Target, a DOPA 4,5-dioxygenase family protein from Vibrio atypicus: MSYPQNNYKNYHAHIYFNNQSQALATRLHAHASSQLGLTVGKINLRPVGPHIDWSFSIEFDHNEFYIVIPWLDEARESLSVLVHAVTDNEYQDHTEYAYWLGEPVSLELSIFKN
Starting antibody Fv, heavy chain (HC) and light chain (LC): VH: QVQLVESGAEVKKPGSSVKVSCKASGGTLSDDIVSWVRQAPGQGPEWMGGISLIYGLTKYAPKFQGRVTITADDFAGTVYMELSSLRSEDTAMYYCAKTPGELLFGTMAVWGKGTTVTVSS VL: QSVLTQPPSVSAAPGQKVTISCSGSSSNIDRYYVSWYQQLPGTAPKLLIYDDNKRASGIPDRFSGSKSGTSATLGITGLQTGDEADYYCGTTDSSLGSPGVFGGGTKLTVL

Structure prediction before any mutation:
């Protein structure tokens, strides 16, 4: 596991949370959108795609990387954050081209095989 | 509450540029996201781009990438949109719109009255 | 042509109910929150609904929003002649890479 490095053009960050950390996740979601002007996905209170835990997404590019990553690492507290590249290969995006802030969580990657 | 006021209507020749301003009245823009949206006659709105005023980060719709520039002047309390290489299909009403801090980017809660840009030879 | 499809027009009598659909895909409506806007003739758009189903300040509860999968719906009950307007859905689209996209609009006529 390595700290995010700006090696790609486009990124998704996924912030994982649970019932006890939902208030923090909601504040991060609002800040990313309303203050930073980033594109955010809806808040998911169920598994979606490869994301088993509750989560939401933030989308950003390589120009935004050096504002987004330091903010996420500071503001997330104990939350886990997946940062992955966006390429034509979703399996590699979530494996080879993935970074973690905090403790990694389990992903359901079988949806990308075949 | 806060009202948004765009600069006056403009008539432009093809190939030129236009710069439209947006200013808050009765408040400030300093913690908001400001978007620019246009609407050609008889058509729906079309989001052009936006700026986060705290960080100065900008985003542009791909259709306008390379032709639109959104900037802000903190002293004037003003946001600008400049559209270059104008064509007749750029004739439209241009709006600024604002997203207050409790709403998400892309949710435009406060709109200006709009200003017309006409591109004709 | 928009990635969000709305019927071009709907109509109903005063006092009746109408729904306006907004059809999208997994790259927009299914993934991101939807907003609805009202545009009265000669005016700027006005926010009605945000975050799929929350009413903006000052919007009466006869306006409602809902979403199922890749489709969103604006509901209007107790129709009034002042509700004659164009209505637009709006959201984000990841396939276009656009933080803001609007539907083509629906003209509501109150007969």
């Amino acid at each position: 596991m390595s700290y995010p490095q700006n090696n790609y053009k486009n990124y998704h960050a996924h912030i994982y949370f649970n019932n006890q950390s939902q208030a923090l996740a909601t504040r991060l979601h609002a800040h990313a959108s309303s203050q930073l002007g980033l594109t955010v996905g809806k808040i998911n209170l169920r598994p979606v795609g490869p994301h088993i835990d509750w989560s939401f997404s933030i989308e950003f590019d390589h120009n935004e990387f050096y504002i987004v990553i330091p903010w996420l690492d500071e503001a997330r507290e104990s939350l886990s954050v997946l940062v992955h590249a966006v390429t034509d290969n979703e399996y590699q995006d979530h494996t080879e081209y993935a970074y973690w802030l905090g403790e990694p969580v389990s992903l359901e990657l079988s949806i990308f095989k075949n | 509450q806060v009202q948004l006021v765009e600069s006056g209507a403009e008539v432009k020749k093809p190939g030129s540029s236009v710069k439209v301003s947006c200013k808050a009245s009765g408040g400030t823009l300093s913690d908001d996201i400001v978007s620019w949206v246009r609407q050609a006659p008889g058509q729906g709105p079309e989001w052009m781009g936006g700026i986060s005023l705290i960080y100065g980060l900008t985003k542009y719709a791909p259709k306008f990438q390379g032709r639109v520039t959104i900037t802000a002047d903190d002293f004037a309390g003003t946001v600008y949109m400049e559209l270059s290489s104008l064509r007749s299909e750029d004739t439209a009403m241009y709006y600024c719109a604002k997203t207050p801090g409790e709403l998400l980017f892309g949710t435009m809660a406060v709109w200006g009255k709009g200003t017309t840009v006409t591109v004709s030879s | 042509q928009s990635v969000l499809t709305q019927p071009p027009s709907v109509s109903a009598a005063p006092g009746q109910k109408v729904t306006i659909s907004c059809s999208g895909s997994s790259s927009n409506i299914d993934r991101y929150y939807v907003s609805w806007y009202q545009q009265l003739p000669g005016t700027a758009p006005k926010l009605l609904i945000y975050d799929d189903n929350k009413r903006a300040s000052g919007i009466p509860d006869r306006f409602s929003g809902s979403k199922s999968g890749t489709s969103a719906t604006l509901g209007i009950t107790g129709l009034q002649t002042g509700d004659e307007a164009d209505y637009y859905c709006g959201t984000t689209d990841s396939s276009l890479g656009s933080p803001g996209v609007f539907g083509g609009g629906t003209k509501l006529t109150v007969l």

The binding effects and structures described here are computed, not measured, and may be mistaken. Residues are numbered sequentially along each chain.

The modelled site centers on target residues 29 to 43, a helix that runs into a loop, with Glu59, Glu64 and Ile67 close by. HC covers the helix end: Ile33 contacts target Ser34 and Gly37, Tyr55 lies on Gln35 and Leu36, Leu104 on His29 and Ser33, and Phe105 on Ser33 and Gly37. HC Lys59 forms a salt bridge with target Glu64. LC covers the loop, where Tyr32 lies against target Thr39, Val40 and Gly41, Tyr33 against Lys42, and Arg31 pairs with Glu59. The starting design is the first template, and each candidate is compared with the template of its moment.

## Candidate 1: HC p.Ser52Ala

The substitution is in CDR2 of HC. In the template, the Ser52 side chain hydrogen-bonds to the backbone of target Gln35.

Predicted binding is improved, and the candidate becomes the template. Ala52 gives up the hydrogen bond and instead rests on target Leu36. A likely reason is that a small nonpolar side chain suits this greasy neighbor, at little cost from the lost polar contact.

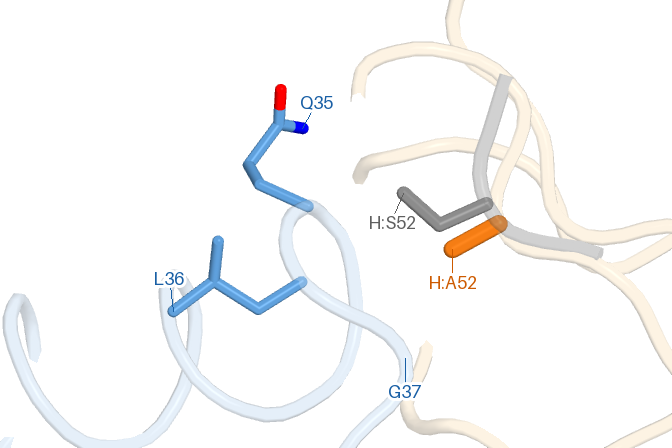
HC p.Ser52Ala near target Gln35, Leu36 and Gly37, with the old side chain in gray, the new one in orange and the target in blue. Here and below, any dashes link polar atoms that lie close in one sampled model; the text follows the consensus of the predictions, so the two can differ.

## Candidate 2: LC p.Tyr32Phe + p.Tyr33Trp

Both substitutions are in CDR1 of LC. Tyr32 packs against target Thr39, Val40, Gly41 and Glu59 and hydrogen-bonds to Glu59. Tyr33 packs on target Lys42, and its side chain hydrogen-bonds to the backbone of Ile43.

This is a poorer predicted binder, so the template stays. Phe32 keeps its place on Thr39, Val40 and Gly41 but cannot hydrogen-bond to Glu59. Trp33 spreads over His29, Lys42 and Ile43 without the bond to the Ile43 backbone. The loss of two polar contacts may outweigh the wider packing, though the pair does not show which change matters.

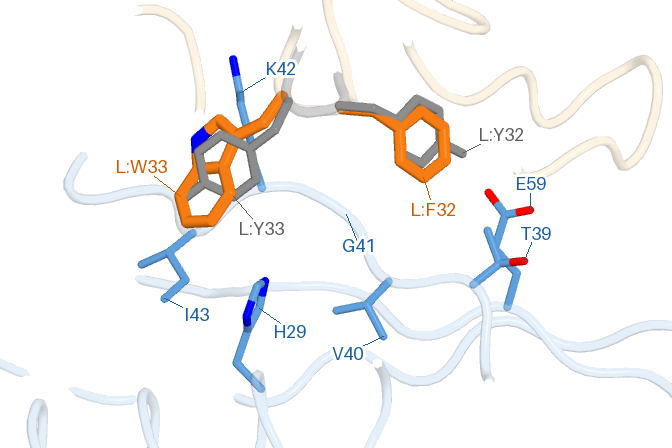
LC p.Tyr32Phe + p.Tyr33Trp near target His29, Thr39, Val40, Gly41, Lys42, Ile43 and Glu59.

## Candidate 3: LC p.Tyr32Thr + p.Pro99Phe

The first substitution returns to LC Tyr32, with its ring on the target loop and its bond to Glu59. The second is in CDR3 of LC, where Pro99 only grazes target Thr39.

By the model, binding is essentially unchanged, and the template is kept. Thr32 packs on target Thr39 alone, while its side chain hydrogen-bonds to the backbone of Val40. Phe99 finds no lasting partner on the target. Elsewhere, HC Tyr55 gains a hydrogen bond to target His31, HC Leu57 reaches Leu36 and HC Phe105 reaches Leu38, whereas HC Ile54 leaves Gln35 and LC Tyr33 loses its bond to the Ile43 backbone. These gains and losses may roughly cancel.

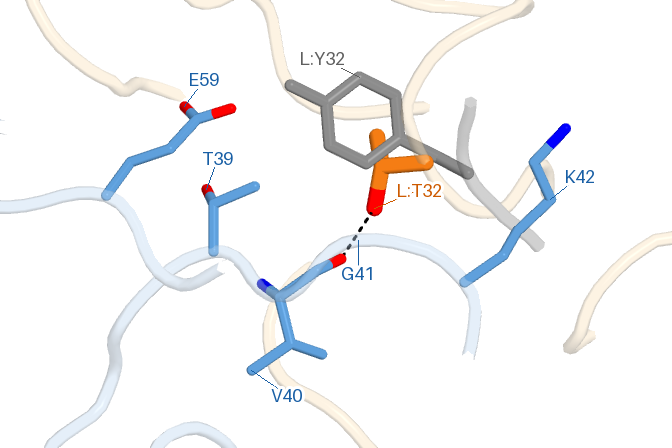
LC p.Tyr32Thr, from the paired candidate, near target Thr39, Val40, Gly41, Lys42 and Glu59.

## Candidate 4: HC p.Phe105Tyr + LC p.Tyr32Phe

HC Phe105, in CDR3, packs on target Ser33 and Gly37, and its backbone hydrogen-bonds to Ser33. LC Tyr32 again starts with its ring on the loop and its hydroxyl bonded to target Glu59.

The pair is more likely to bind, by the model, and it replaces the template. HC Tyr105 keeps the backbone hydrogen bond to Ser33 and the packing on Gly37, but no longer packs on Ser33. LC Phe32 holds on to Thr39, Val40 and Gly41 and loses the bond to Glu59. Contacts are lost rather than gained, so they do not explain the improvement, and neither substitution can be credited alone.

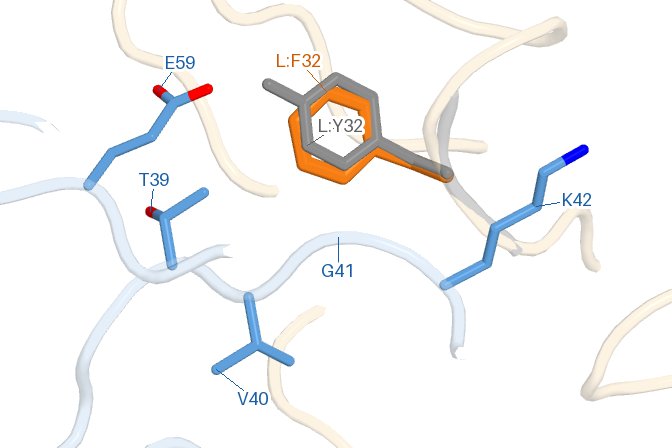
LC p.Tyr32Phe, from the paired candidate, near target Thr39, Val40, Gly41, Lys42 and Glu59.

## Candidate 5: HC p.Ile33Tyr

Ile33 sits in CDR1 of HC and, in the current template, packs on target Ser34.

Predicted binding is greatly reduced, and the template stands. Tyr33 shifts to target Gly37. Other contacts appear: the HC Asp31 backbone hydrogen-bonds to Gln35, HC Ala52 touches Leu36 and HC Tyr105 packs on Ser33. The contact list therefore does not account for so large a drop. One possibility is that the bulkier side chain fits poorly in the space Ile33 fills.

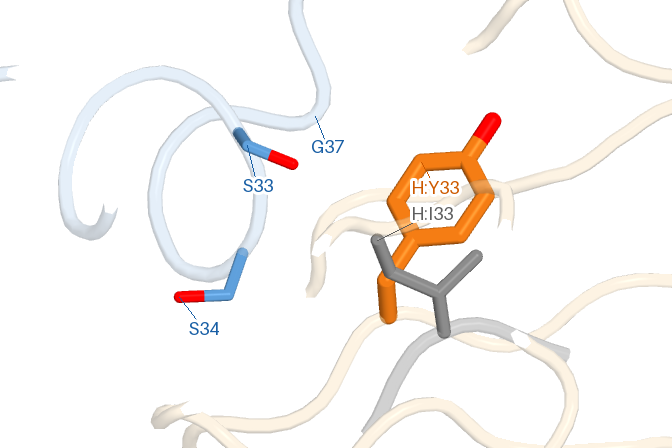
HC p.Ile33Tyr near target Ser33, Ser34 and Gly37.

## Candidate 6: HC p.Gly101Arg + LC p.Arg31Lys

HC Gly101, in CDR3, makes a backbone hydrogen bond to target Ser34. LC Arg31, in CDR1, forms a salt bridge with target Glu59, a hydrogen bond to Ser57 and a backbone-to-backbone hydrogen bond with Lys42.

This is a far poorer predicted binder, and the template does not change. HC Arg101 still makes the backbone bond to Ser34. LC Lys31 keeps the salt bridge and the backbone bond but loses Ser57. LC Ser94 gains a hydrogen bond to Glu59, and HC Lys59 no longer packs on Leu38. Arginine can make more hydrogen bonds than lysine, which fits the loss at Ser57, but the large, charged side chain introduced at HC 101 could matter as much.

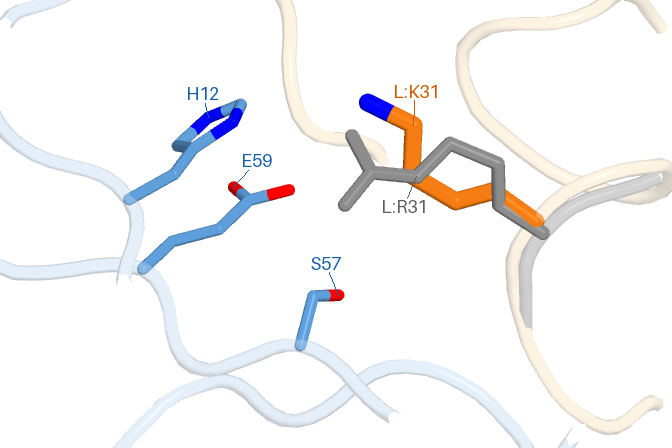
LC p.Arg31Lys, from the paired candidate, near target His12, Ser57 and Glu59.

## Candidate 7: HC p.Leu103Phe + LC p.Thr92Ile

Both positions are in CDR3 loops at the edge of the contact. HC Leu103 has only a marginal touch on target Ser34, and LC Thr92 has a similarly slight one on Thr39.

The model puts this pair below the template, which is retained. Yet both positions gain contacts: the Phe103 backbone hydrogen-bonds to Ser34, and Ile92 packs on Thr39. The one recorded loss is the packing of HC Lys59 on target Leu38, which seems too little to explain the result.

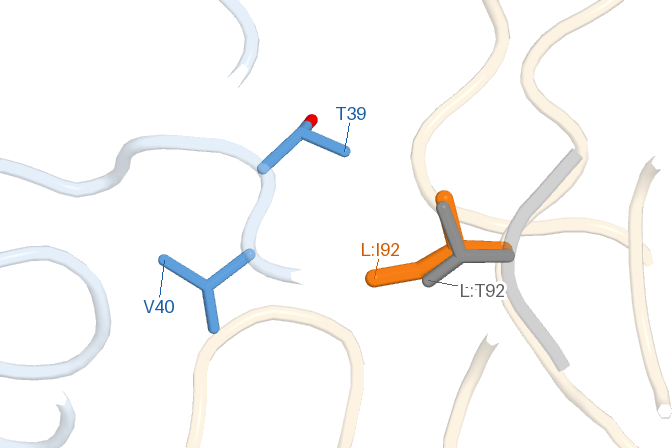
LC p.Thr92Ile, from the paired candidate, near target Thr39 and Val40.

## Candidate 8: HC p.Leu104Phe

Leu104, in CDR3 of HC, packs on target His29 and Ser33.

By the model, this candidate is much less likely to bind, so the template carries on. The prediction does not settle on a reliable arrangement, and no new contacts can be read from it. Phenylalanine is larger and more rigid than leucine, so a poor fit beside His29 and Ser33 is a reasonable guess, but no more than that.

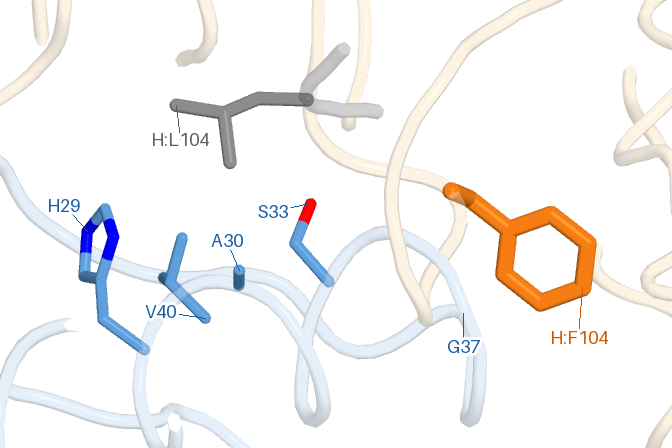
HC p.Leu104Phe laid onto the earlier design's pose, near target His29, Ala30, Ser33, Gly37 and Val40.

## Candidate 9: HC p.Tyr55Thr + p.Tyr105Trp

HC Tyr55, in CDR2, packs on target Gln35 and Leu36. HC Tyr105, in CDR3, packs on Gly37 and makes its backbone hydrogen bond to Ser33.

Predicted binding is much reduced, leaving the template in place. Thr55 stays on Leu36 and its side chain hydrogen-bonds to the backbone there, but contact with Gln35 is gone. Trp105 still packs on Gly37 and its side chain bonds to the Gly37 backbone, while the bond to Ser33 disappears. Lost aromatic surface at 55 and added bulk at 105 are both plausible causes, and the pair does not separate them.

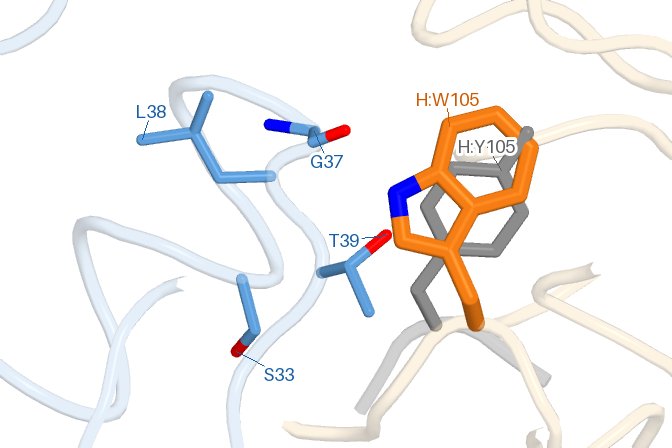
HC p.Tyr105Trp, from the paired candidate, near target Ser33, Gly37, Leu38 and Thr39.

## Candidate 10: HC p.Tyr105Ser

The same Tyr105, with its packing on target Gly37 and backbone bond to Ser33, is substituted alone.

Predicted binding is about the same, and the template remains. The Ser105 backbone now hydrogen-bonds to Ser34, and packing on Gly37 passes to HC Ile33. HC Ala52 gains Leu36 and HC Tyr55 gains Ile67. Against that, HC Lys59 leaves Leu38, HC Gly101 loses its bond to Ser34 and HC Leu104 leaves Ser33. The neighboring loops may rearrange enough to make up for the missing ring.

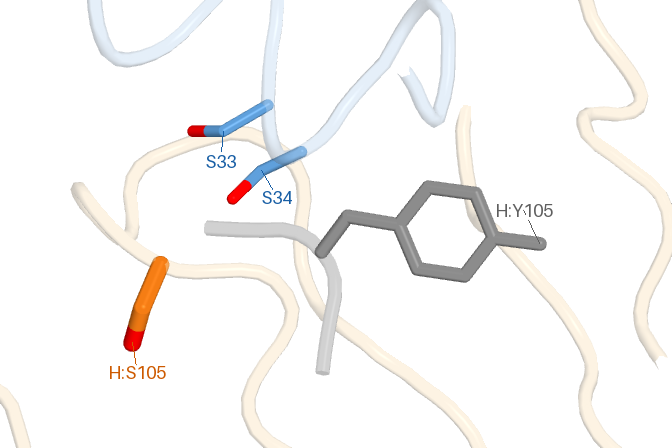
HC p.Tyr105Ser near target Ser33 and Ser34, with the old binder laid onto the new pose.

## Candidate 11: LC p.Phe32Val

Phe32, in CDR1 of LC, lays its ring on target Thr39, Val40 and Gly41.

The candidate is a far poorer predicted binder, and the template is unchanged. No dependable pose emerges, so the contacts of Val32 are unknown. Valine is smaller and has no ring, and probably covers less of this loop.

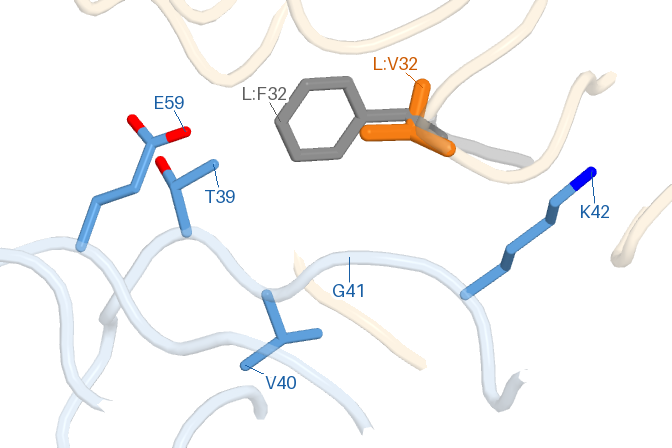
LC p.Phe32Val near target Thr39, Val40, Gly41, Lys42 and Glu59.

## Candidate 12: LC p.Phe32Leu

The starting contacts are those just described, with Phe32 on target Thr39, Val40 and Gly41. Leucine is greasy too, and larger than valine.

Predicted binding again falls sharply, and the template holds. The pose is once more too uncertain to interpret. Greasiness alone appears insufficient here, which suggests that the aromatic ring itself contributes.

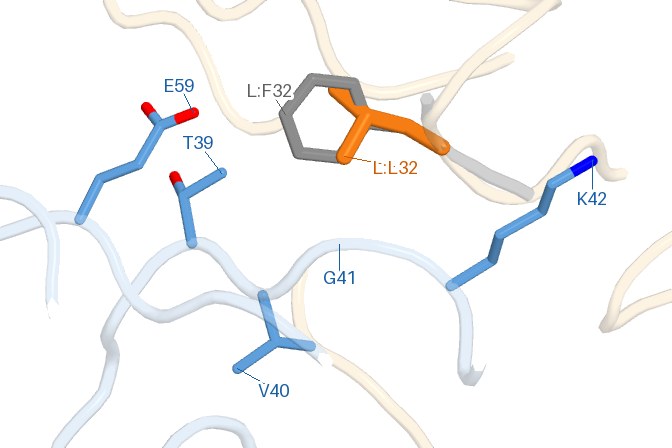
LC p.Phe32Leu near target Thr39, Val40, Gly41, Lys42 and Glu59.

## Candidate 13: HC p.Ile33Leu + LC p.Phe32Met

HC Ile33 packs on target Ser34, and LC Phe32 on Thr39, Val40 and Gly41.

The model rates this pair much less likely to bind, so the template is kept. HC Leu33 still packs on Ser34. LC Met32 touches only Gly41, although LC Thr92 picks up Thr39, and HC Lys59 leaves Leu38. The reduced cover from a flexible, ringless side chain at LC 32 is a likely contributor, but a share from HC 33 cannot be excluded.

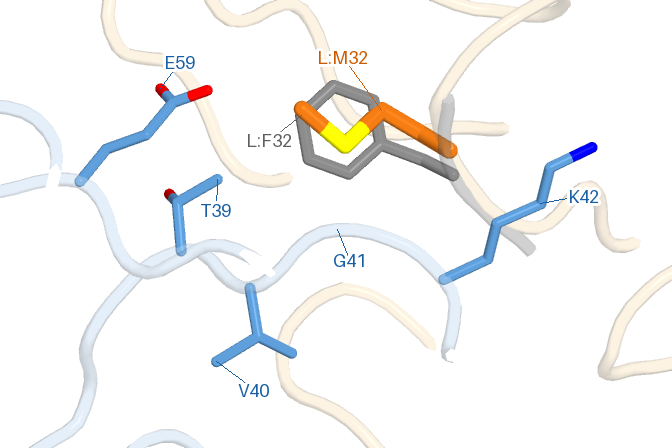
LC p.Phe32Met, from the paired candidate, near target Thr39, Val40, Gly41, Lys42 and Glu59.

## Candidate 14: HC p.Ile54Tyr + p.Tyr55Gly

These neighbors are in CDR2 of HC. Ile54 has only a faint contact with target Gln35, while Tyr55 packs on Gln35 and Leu36.

This is a better predicted binder and becomes the template. Tyr54 now packs on His31, Gln35 and Leu36, and Gly55 retains just a light touch on Gln35. HC Leu57 gains Gly37, and the HC Leu103 backbone gains a hydrogen bond to Ser34. In effect the aromatic side chain moves one position along and covers more of the helix, which may explain the gain. The two substitutions are not tested apart.

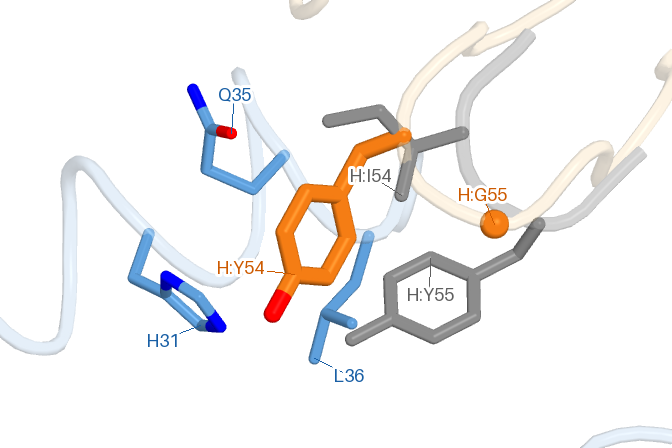
HC p.Ile54Tyr + p.Tyr55Gly near target His31, Gln35 and Leu36.

## Overall best

The last template is the best design overall, and by the model a far better binder than the starting one. It carries HC p.Ser52Ala + p.Ile54Tyr + p.Tyr55Gly + p.Phe105Tyr and LC p.Tyr32Phe.

Best design, HC and LC: VH: QVQLVESGAEVKKPGSSVKVSCKASGGTLSDDIVSWVRQAPGQGPEWMGGIALYGGLTKYAPKFQGRVTITADDFAGTVYMELSSLRSEDTAMYYCAKTPGELLYGTMAVWGKGTTVTVSS VL: QSVLTQPPSVSAAPGQKVTISCSGSSSNIDRFYVSWYQQLPGTAPKLLIYDDNKRASGIPDRFSGSKSGTSATLGITGLQTGDEADYYCGTTDSSLGSPGVFGGGTKLTVL

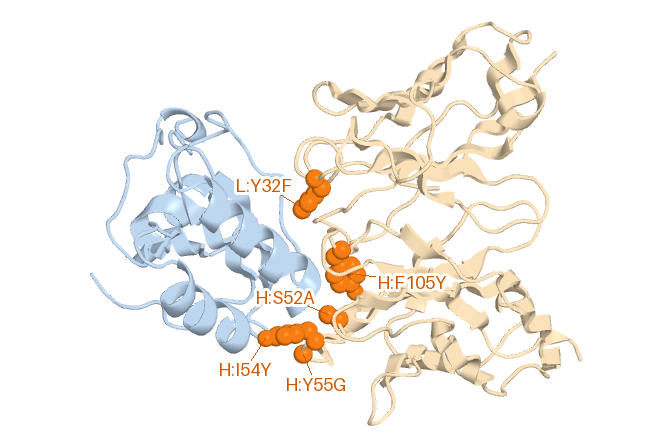
The whole complex, with the target in pale blue, the binder in pale orange and the side chains that differ from the start as orange spheres.

## What this target wants from a binder

For the target helix end, the predictions favor an aromatic side chain from HC CDR2 over His31, Gln35 and Leu36, with Tyr54 beside Gly55 the best arrangement seen, and a small alanine at HC 52. They favor keeping Ile33 and Leu104 in HC: tyrosine at 33 and phenylalanine at 104 each do great predicted harm alone, while leucine at 33 is tested only alongside another change. HC 105 is more tolerant, since serine matches tyrosine; tryptophan there appears only in a poor pair.

For the target loop at Thr39, Val40 and Gly41, the predictions favor an aromatic ring at LC 32. Valine and leucine fail there on their own, and methionine fails in a pair. Threonine, which can hydrogen-bond, held level in an earlier template, but together with a second change. LC Tyr33 is best kept for its contacts with Lys42 and Ile43, and LC Arg31 for its charge pairing with Glu59, though their replacements were tested only in pairs.

HC Lys59 suits acidic Glu64 and was never varied. LC Lys67 lies near target Lys42, a pairing of like charges that is generally unfavorable and remains untested. Above all, the predictions caution against adding bulk where HC already fits closely, and against giving up the ring at LC 32 for a greasy chain without one.